The target is an HNH domain-containing protein from bacteria.

Target sequence: MIPKVKRIRLKGVALKKLCEAVYDRDSGLCVNCSRFVEPGVKPHHEPLKSQGGQDRLEDMAMLCNDCHYLRHNAAEGVVIGQKVKAYLSTKYDHQE

Starting nanobody, numbered sequentially along the chain: QVQLQESGGGLEQAGDSLRLSCAASGLTFSGYGMGWFRQAPGKEREFVAYILLDDGVTYYTNSVKGRFTISRDNAKNTVYLQMNSLKPEDTAVYYCARRVWGYLRGRLRLEQYWGQGTQVTVSS

In silico complex, binder last:
Amino acid sequence: MIPKVKRIRLKGVALKKLCEAVYDRDSGLCVNCSRFVEPGVKPHHEPLKSQGGQDRLEDMAMLCNDCHYLRHNAAEGVVIGQKVKAYLSTKYDHQE
Amino acid sequence: QVQLQESGGGLEQAGDSLRLSCAASGLTFSGYGMGWFRQAPGKEREFVAYILLDDGVTYYTNSVKGRFTISRDNAKNTVYLQMNSLKPEDTAVYYCARRVWGYLRGRLRLEQYWGQGTQVTVSS
């Protein structure tokens, strides 16, 4: 029997608070290109939501609209995803 | 080309007030938004406040809510940051930032511009 992994999906006030926390953690700047990101832009999930990314700080980061588009629609998006994953590791993995 | 000119920085005591201004100049398409970021010594640049130029909706980082107010004068292409109840942790270089529609290499793009920064120092 394969254990069922709990998926975290938020809405309403809880989602709004999470998005604000991501924006504040990332200082309002795109993690990939360092351009500022307008407040209210929804954070990017890494891993992608379709691949198990959850509504939590450890799986979310700010990308500007251009980098977010490239992550989903272009071959270079793989490098963007890797960069986001590495960035999140620096915030939540202090043992390496 | 768009230029951002900041003014109003200085040395203040904790609890004091200070008003920053950022004027934009240059021929561009209509603006999108303007805001303030800051960078303290040894820290990364961080968001402070932002205003949408068409409807005036404002955003603030949590540490400044209730103390700082961003406002605009669209006729002058200028935004202001009123900083009340200053704390030593507000010490930083404050940068104005703006997104403006522009034409680059024959393409319409939403371009990003930064000012030179103005120093705000708050002593305890």
């Amino acid at each position: 029997m394969i254990p069922k992994v709990k998926r975290i999906r938020l809405k309403g006030v809880a989602l709004k608070k999470l998005c604000e926390a991501v924006y504040d953690r990332d200082s309002g700047l795109c993690v990939n290109c360092s351009r500022f990101v307008e407040p209210g832009v929804k954070p990017h999930h890494e891993p992608l939501k379709s691949q198990g990314g959850q509504d939590r700080l450890e799986d979310m980061a700010m990308l500007c609209n251009d980098c977010h588009y490239l992550r989903h629609n272009a071959a270079e998006g793989v490098v963007i995803g890797q960069k986001v994953k590495a960035y999140l590791s620096t915030k939540y993995d202090h043992q390496e | 080309q768009v230029q951002l000119q900041e003014s109003g920085g200085g040395l203040e005591q904790a609890g004091d007030s200070l008003r920053l201004s950022c004027a934009a100049s240059g021929l561009t398409f209509s603006g999108y938004g303007m805001g303030w970021f800051r960078q303290a010594p040894g820290k990364e640049r961080e968001f402070v406040a932002y205003i949408l130029l068409d409807d005036g909706v404002t955003y603030y980082t949590n540490s400044v809510k209730g103390r700082f107010t961003i406002s605009r004068d669209n006729a002058k292409n200028t935004v202001y940051l009123q900083m009340n109840s200053l704390k030593p942790e507000d010490t930083a270089v404050y940068y104005c930032a703006r997104r403006v529609w522009g034409y680059l290499r024959g393409r319409l793009r939403l371009e990003q511009y930064w000012g030179q920064g103005t120093q705000v120092t708050v002593s305890s």

Every structure and every effect on binding described here is computed rather than measured in an experiment.

## Mutant 1: Y59→H

The binder's Y59, in CDR2, rests against target P39. Would you expect Y59→H to destabilise the complex?

Result: Yes, the complex is likely destabilised, and the starting design remains the running best. No reliable pose emerges, but the smaller, more polar histidine may cover the proline less well.

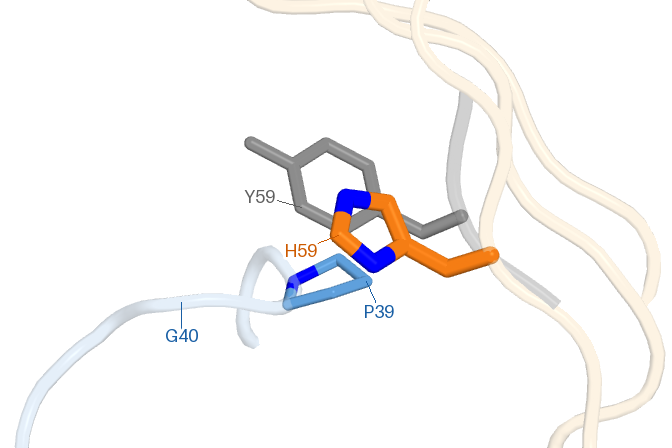
Y59→H near target P39 and G40, with the old side chain gray, the new one orange and target residues blue. Here and below, any dashes link polar atoms that lie close in one sampled model; only those that persist from model to model count as bonds in the text.

## Mutant 2: V100→A

V100, in CDR3, makes no consistent target contact. Is V100→A likely to harm binding?

Result: No, it is predicted to help greatly, and becomes the running best. Alanine makes no consistent contact either, and binder Y32 leaves target E38, so the contacts do not explain the gain.

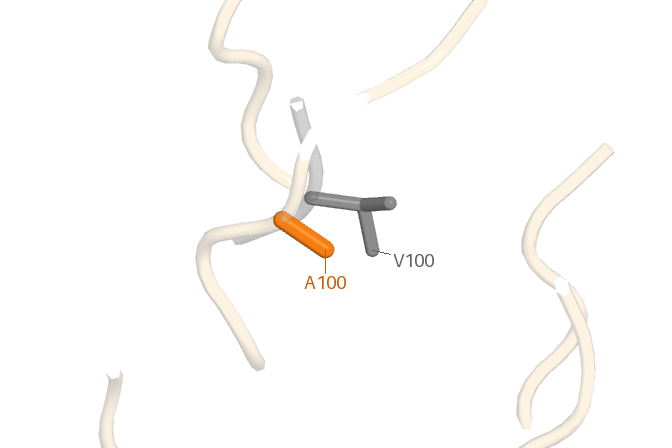
V100→A, with no target residue close enough to draw.

## Mutant 3: Y59→P

Binder Y59 still lies against target P39. How would you characterise the impact of Y59→P on the bound state?

Result: The modelled bound state is strongly destabilised, with no dependable pose, and tyrosine stays. Proline removes the aromatic surface and may also distort the backbone.

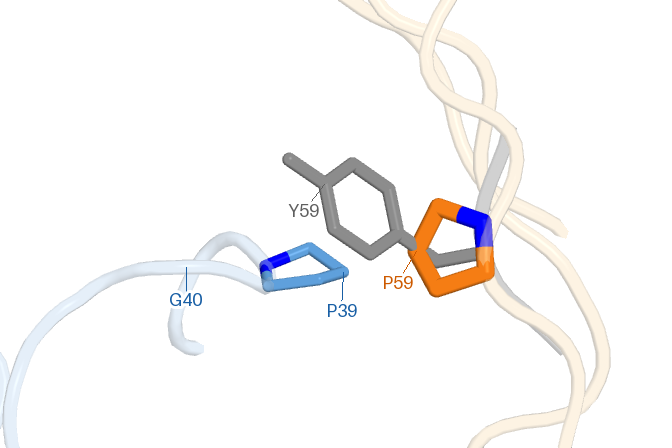
Y59→P laid onto the earlier pose, near target P39 and G40.

## Mutant 4: G33→R/Y59→F/A97→I

G33 in CDR1 grazes target E38, binder Y59 meets target P39, and A97 in CDR3 touches target F36. Would you expect G33→R/Y59→F/A97→I to destabilise the complex?

Result: Yes, severe destabilisation is predicted, and the set is dropped. The binder cannot be placed reliably. Arginine or isoleucine might crowd the interface, but no single mutation can be blamed.

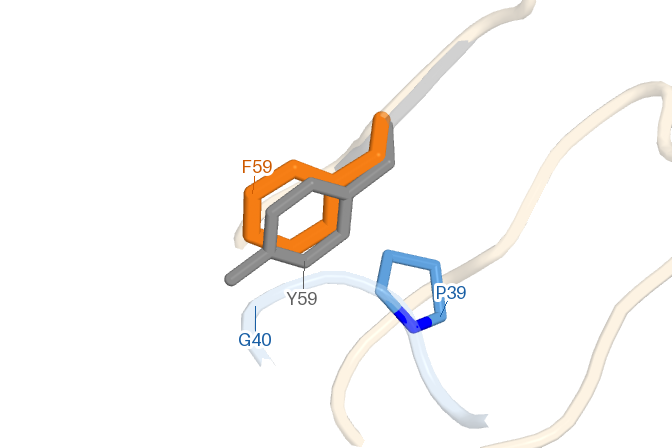
Y59→F laid onto the earlier pose, near target P39 and G40.

## Mutant 5: G33→V

Binder G33 has no side chain and only brushes target E38. Is G33→V likely to harm binding?

Result: Yes, it is predicted to be very harmful, so glycine stays. No convincing pose is found. A branched, nonpolar group may fit poorly beside the target's carboxylate.

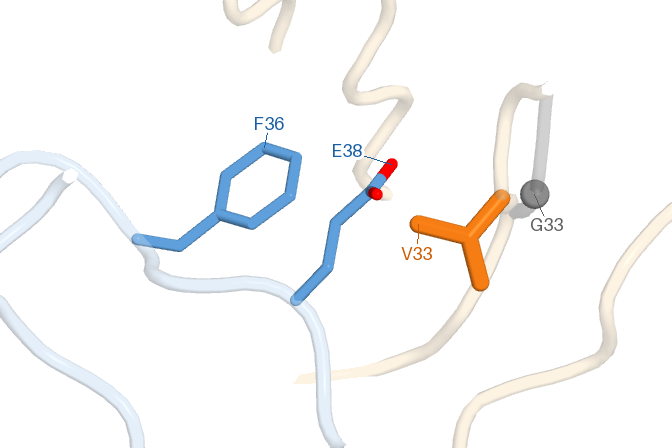
G33→V laid onto the earlier pose, near target F36 and E38.

## Mutant 6: R99→S

R99, in CDR3, lies against target F36 and E38. How would R99→S affect the bound state?

Result: The modelled bound state is stabilised, giving a new running best. Serine touches and hydrogen-bonds to target E38, which gains binder Y32 as a contact and loses Y50. Binder Y59 reaches target G40, and binder R109 forms a salt bridge with target D66. A small hydrogen-bond donor may suit the glutamate while letting neighbouring loops settle.

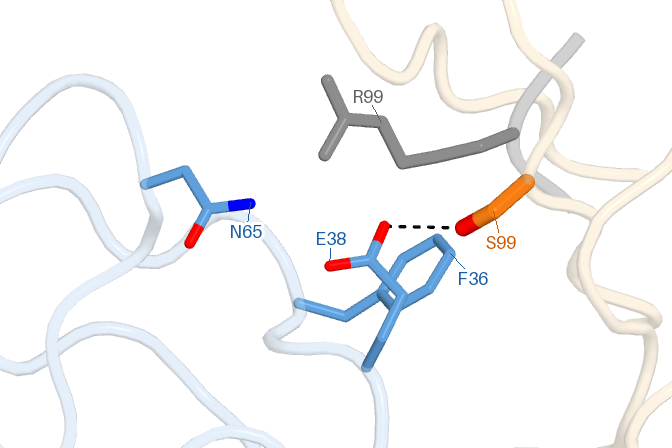
R99→S with target F36, E38 and N65.

## Mutant 7: G33→N

Binder G33 now has no regular target contact. Would you expect G33→N to destabilise the complex?

Result: Yes, a large loss of stability is predicted, and the running best stands. Asparagine and binder Y50 both hydrogen-bond to target E38, but binder Y32 and S99 lose their packing against it, and binder Y59 leaves target G40. The new bonds may not repay the lost packing.

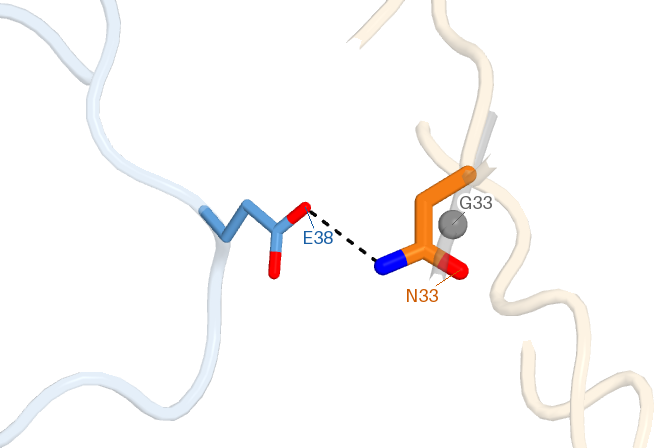
G33→N beside target E38.

## Mutant 8: G33→N/R105→G/L110→E

Binder G33 and R105 have no lasting target contacts, while L110 in CDR3 leans on target E38. Is G33→N/R105→G/L110→E likely to harm binding?

Result: Yes, it is predicted to be very harmful and is discarded. No trustworthy pose emerges. Repulsion between the new glutamate and target E38 is plausible, though that mutation is not tested alone.

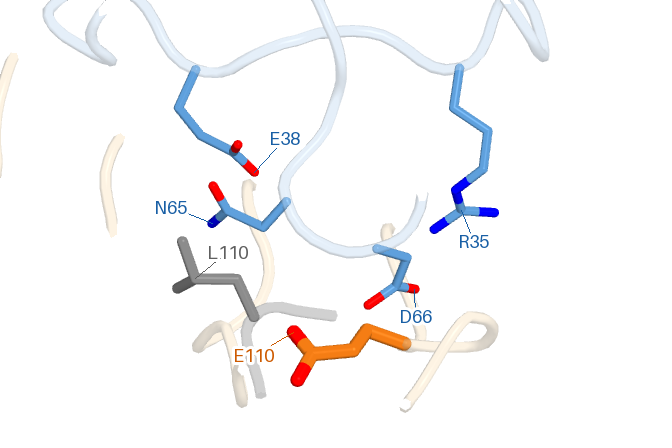
L110→E laid onto the earlier pose, near target R35, E38, N65 and D66.

## Mutant 9: R98→Y

R98, in CDR3, only skims target F36. How would you characterise the impact of R98→Y on the bound state?

Result: Its computed stability is essentially unaltered, and arginine stays. Tyrosine also just skims target F36, so its ring apparently adds little packing.

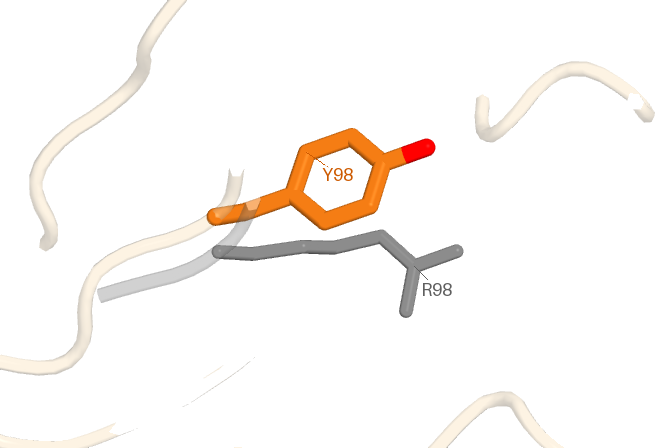
R98→Y, with no target residue close enough to draw.

## Mutant 10: S99→M/R107→I/L110→I

In CDR3, S99 hydrogen-bonds to target E38, R107 rests on target Y69, and L110 touches target E38. Would you expect S99→M/R107→I/L110→I to destabilise the complex?

Result: Yes, the complex is likely much less stable, and the set is dropped. Methionine contacts target F36 and E38, but the glutamate loses its hydrogen bonds from binder positions 99 and 112. Binder I107 keeps the Y69 contact, while I110 only grazes the target. Losing polar partners for the carboxylate may contribute.

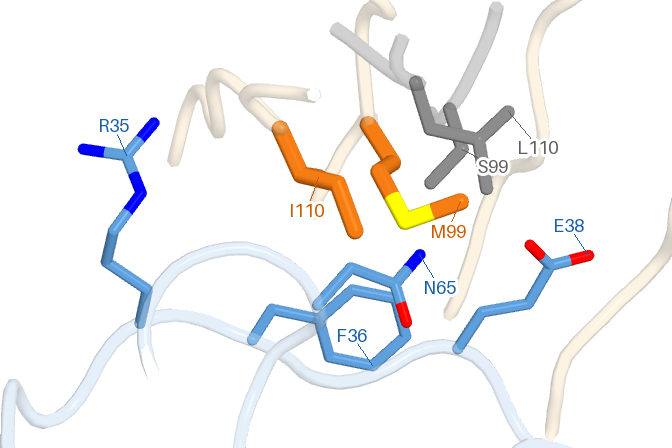
S99→M/L110→I with target R35, F36, E38 and N65.

## Mutant 11: V57→A

V57, in CDR2, has no persistent target contact. Is V57→A likely to harm binding?

Result: No, it is predicted to be neutral, and is not carried forward. Alanine is no more engaged, which probably explains the indifference.

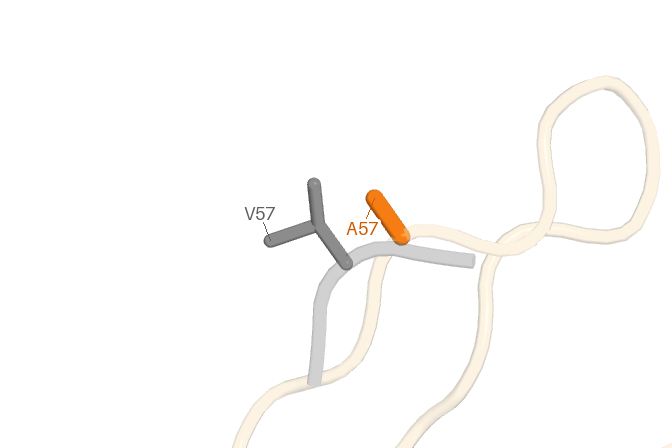
V57→A, with no target residue close enough to draw.

## Mutant 12: Y50→F/A97→V/S99→V

Y50 in CDR2 contacts target F36 and P39, binder A97 touches target F36, and binder S99 hydrogen-bonds to target E38. How would Y50→F/A97→V/S99→V affect the bound state?

Result: The modelled bound state is destabilised, so the running best stands. All three new residues meet target F36, but serine's hydrogen bond disappears. Binder Y32 and L110 also leave target E38, and binder Y59 leaves target G40. Together, these greasier residues may serve the glutamate poorly.

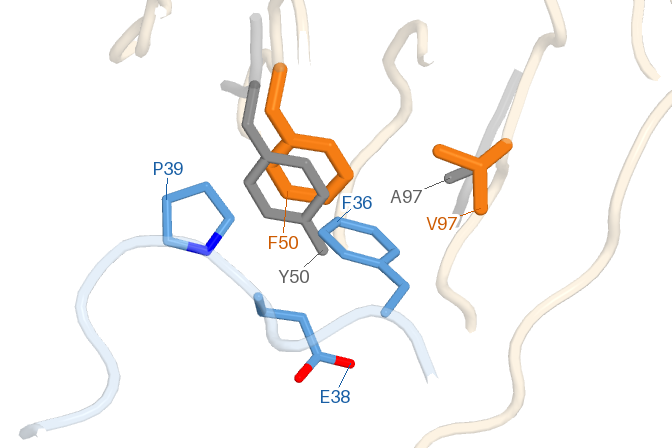
Y50→F/A97→V with target F36, E38 and P39.

## Mutant 13: G102→Y

G102, in CDR3, does not consistently touch the target. Would you expect G102→Y to destabilise the complex?

Result: No, predicted stability stays about the same, and the running best is unchanged. Binder Y50 regains contact with target E38, but the new tyrosine finds no steady partner and seems merely tolerated.

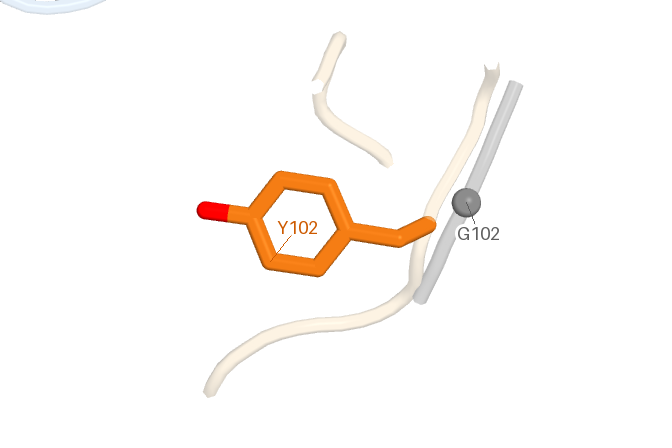
G102→Y, with no target residue close enough to draw.

## Mutant 14: Y59→W/R107→S/R109→K

Binder Y59 covers target P39 and G40, while in CDR3, R107 meets target Y69 and R109 forms a salt bridge with target D66. Is Y59→W/R107→S/R109→K likely to harm binding?

Result: No, the set is predicted to be neutral, and is not kept. Tryptophan preserves tyrosine's contacts, while those of both arginines vanish. They may matter little, unless tryptophan offsets their loss.

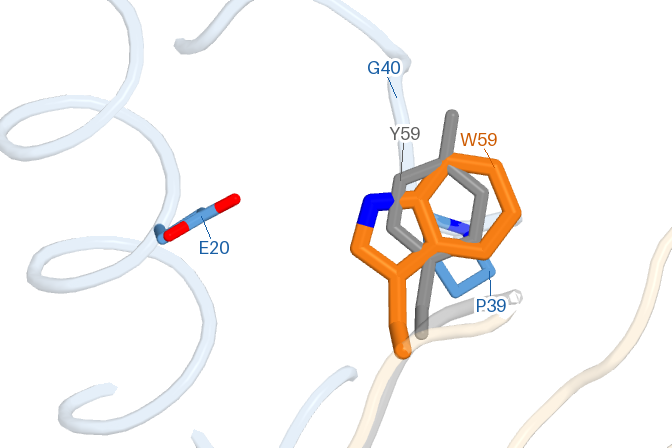
Y59→W with target E20, P39 and G40.

## Mutant 15: Y32→K

Y32, in CDR1, sits against target E38. How would you characterise the impact of Y32→K on the bound state?

Result: Its computed stability is about the same, and tyrosine stays. Lysine touches target E38 without forming a salt bridge. The glutamate gains a hydrogen bond from binder Y50 but loses one from Q112, along with S99's packing, so the changes may cancel.

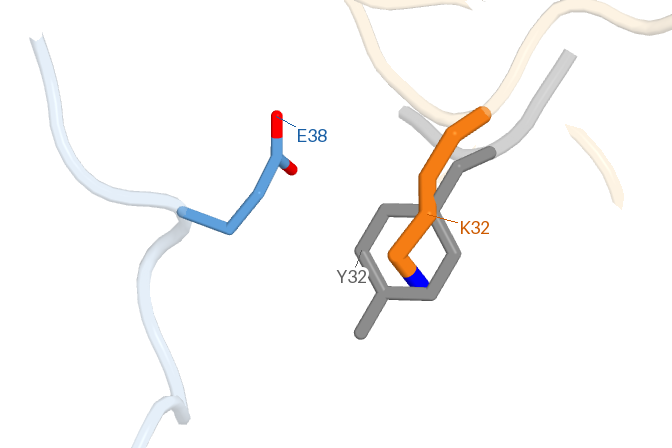
Y32→K beside target E38.

## Mutant 16: G33→N/G102→Y/R105→G

None of binder G33, G102 and R105 holds a steady target contact. Would you expect G33→N/G102→Y/R105→G to destabilise the complex?

Result: No, the complex is likely stabilised, and this becomes the running best. Binder N33 and W101 gain hydrogen bonds to target E38, which loses binder Y32's packing and Q112's bond. Binder Y102 just brushes target P3, and G105 stays unengaged. Alone, G33→N scores far worse and G102→Y about the same, so the gain seems to depend on the combination, perhaps through a reshaped CDR3.

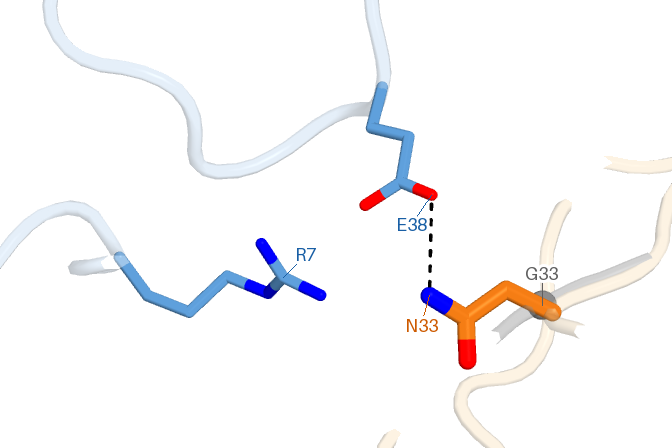
G33→N near target R7 and E38, with the old binder laid onto the new pose.

## Mutant 17: R98→L

Binder R98 still makes only glancing contact with target F36. Is R98→L likely to harm binding?

Result: Yes, it is predicted to be very harmful, and arginine stays. Leucine's contact is equally marginal, but target E38 loses binder N33's packing and W101's hydrogen bond, while gaining a bond from Y50. Binder Y59 also leaves target G40. Position 98 may support the loops indirectly, a role tyrosine could apparently fill in the earlier background.

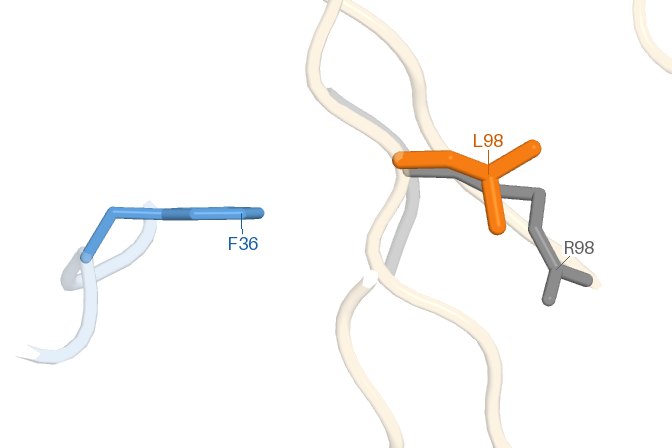
R98→L near target F36.

## Mutant 18: Q112→L

Q112, in CDR3, lies against target R35 and F36 and hydrogen-bonds to the latter's backbone. How would Q112→L affect the bound state?

Result: The modelled bound state is strongly destabilised, so glutamine stays. Leucine retains only the packing against F36, and the pose shifts. In the framework, F37 leaves target G28 and L29, and F47 loses its backbone bond to target S27. Binder R109 also approaches the like-charged target R35. Glutamine's hydrogen bond probably helps align the binder.

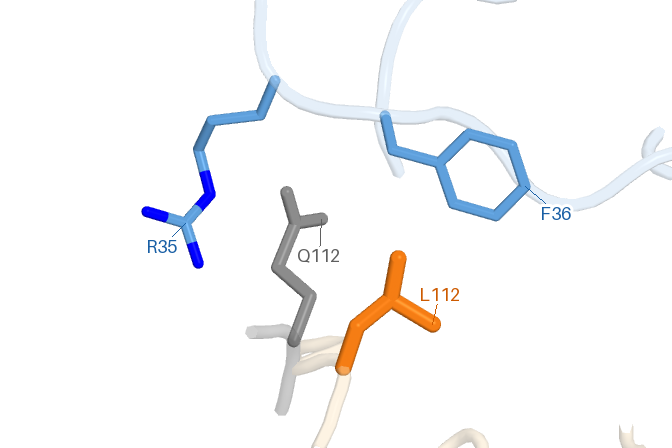
Q112→L with target R35 and F36.

## Mutant 19: N33→G/S99→R/Q112→H

Binder N33 and S99 hydrogen-bond to target E38, and binder Q112 to the backbone of target F36. Would you expect N33→G/S99→R/Q112→H to destabilise the complex?

Result: Yes, a large destabilisation is predicted, and the set is dropped. In a shifted pose, arginine forms a salt bridge with target E38 but sits near the positive target R35. Histidine bonds to R35 instead of the F36 backbone, and binder positions 33 and 101 let go of the glutamate. The salt bridge seemingly cannot make up for these changes.

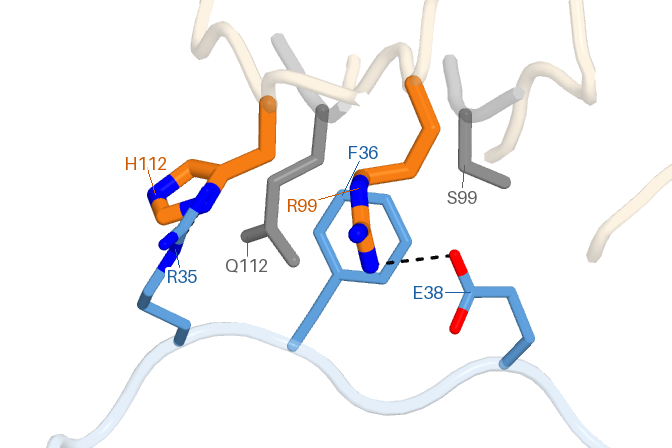
S99→R/Q112→H with target R35, F36 and E38.

## What does this target want from a binder?

The best design overall is mutant 16, which carries G33→N/R99→S/V100→A/G102→Y/R105→G and is predicted to bind far better than the start.

Final sequence: QVQLQESGGGLEQAGDSLRLSCAASGLTFSGYNMGWFRQAPGKEREFVAYILLDDGVTYYTNSVKGRFTISRDNAKNTVYLQMNSLKPEDTAVYYCARSAWYYLGGRLRLEQYWGQGTQVTVSS

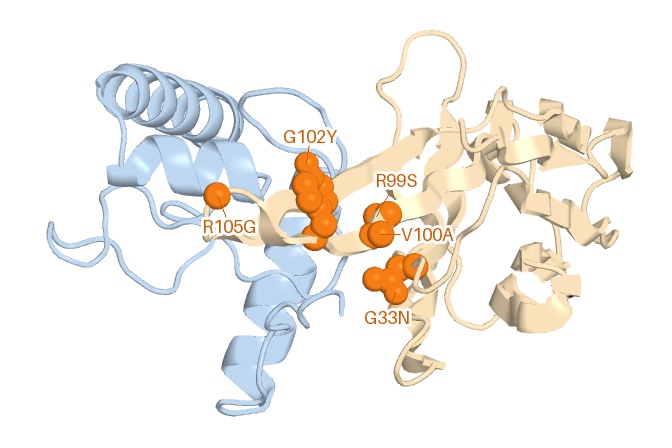
The final complex, with the target pale blue, the binder pale orange and side chains that differ from the start as orange spheres.

The predictions favor nonpolar and aromatic cover for target F36 and P39, supplied by binder F37, F47, Y50, A97 and W114, with a large ring at position 59. Nearby, binder T61 and N62 hydrogen-bond to target D24, though neither is tested by mutation.

Around target E38, they favor hydrogen-bond donors: a small serine at binder position 99, joined by N33 and W101 when Y102 and G105 are also present. They also favor glutamine at 112, which bonds to the target backbone, and alanine over valine at 100, for reasons the contacts do not reveal.

They disfavor histidine or proline at 59, valine or an unaccompanied asparagine at 33, and leucine at 98 or 112. Combinations that make position 99 nonpolar or put a negative charge at 110 also fare poorly.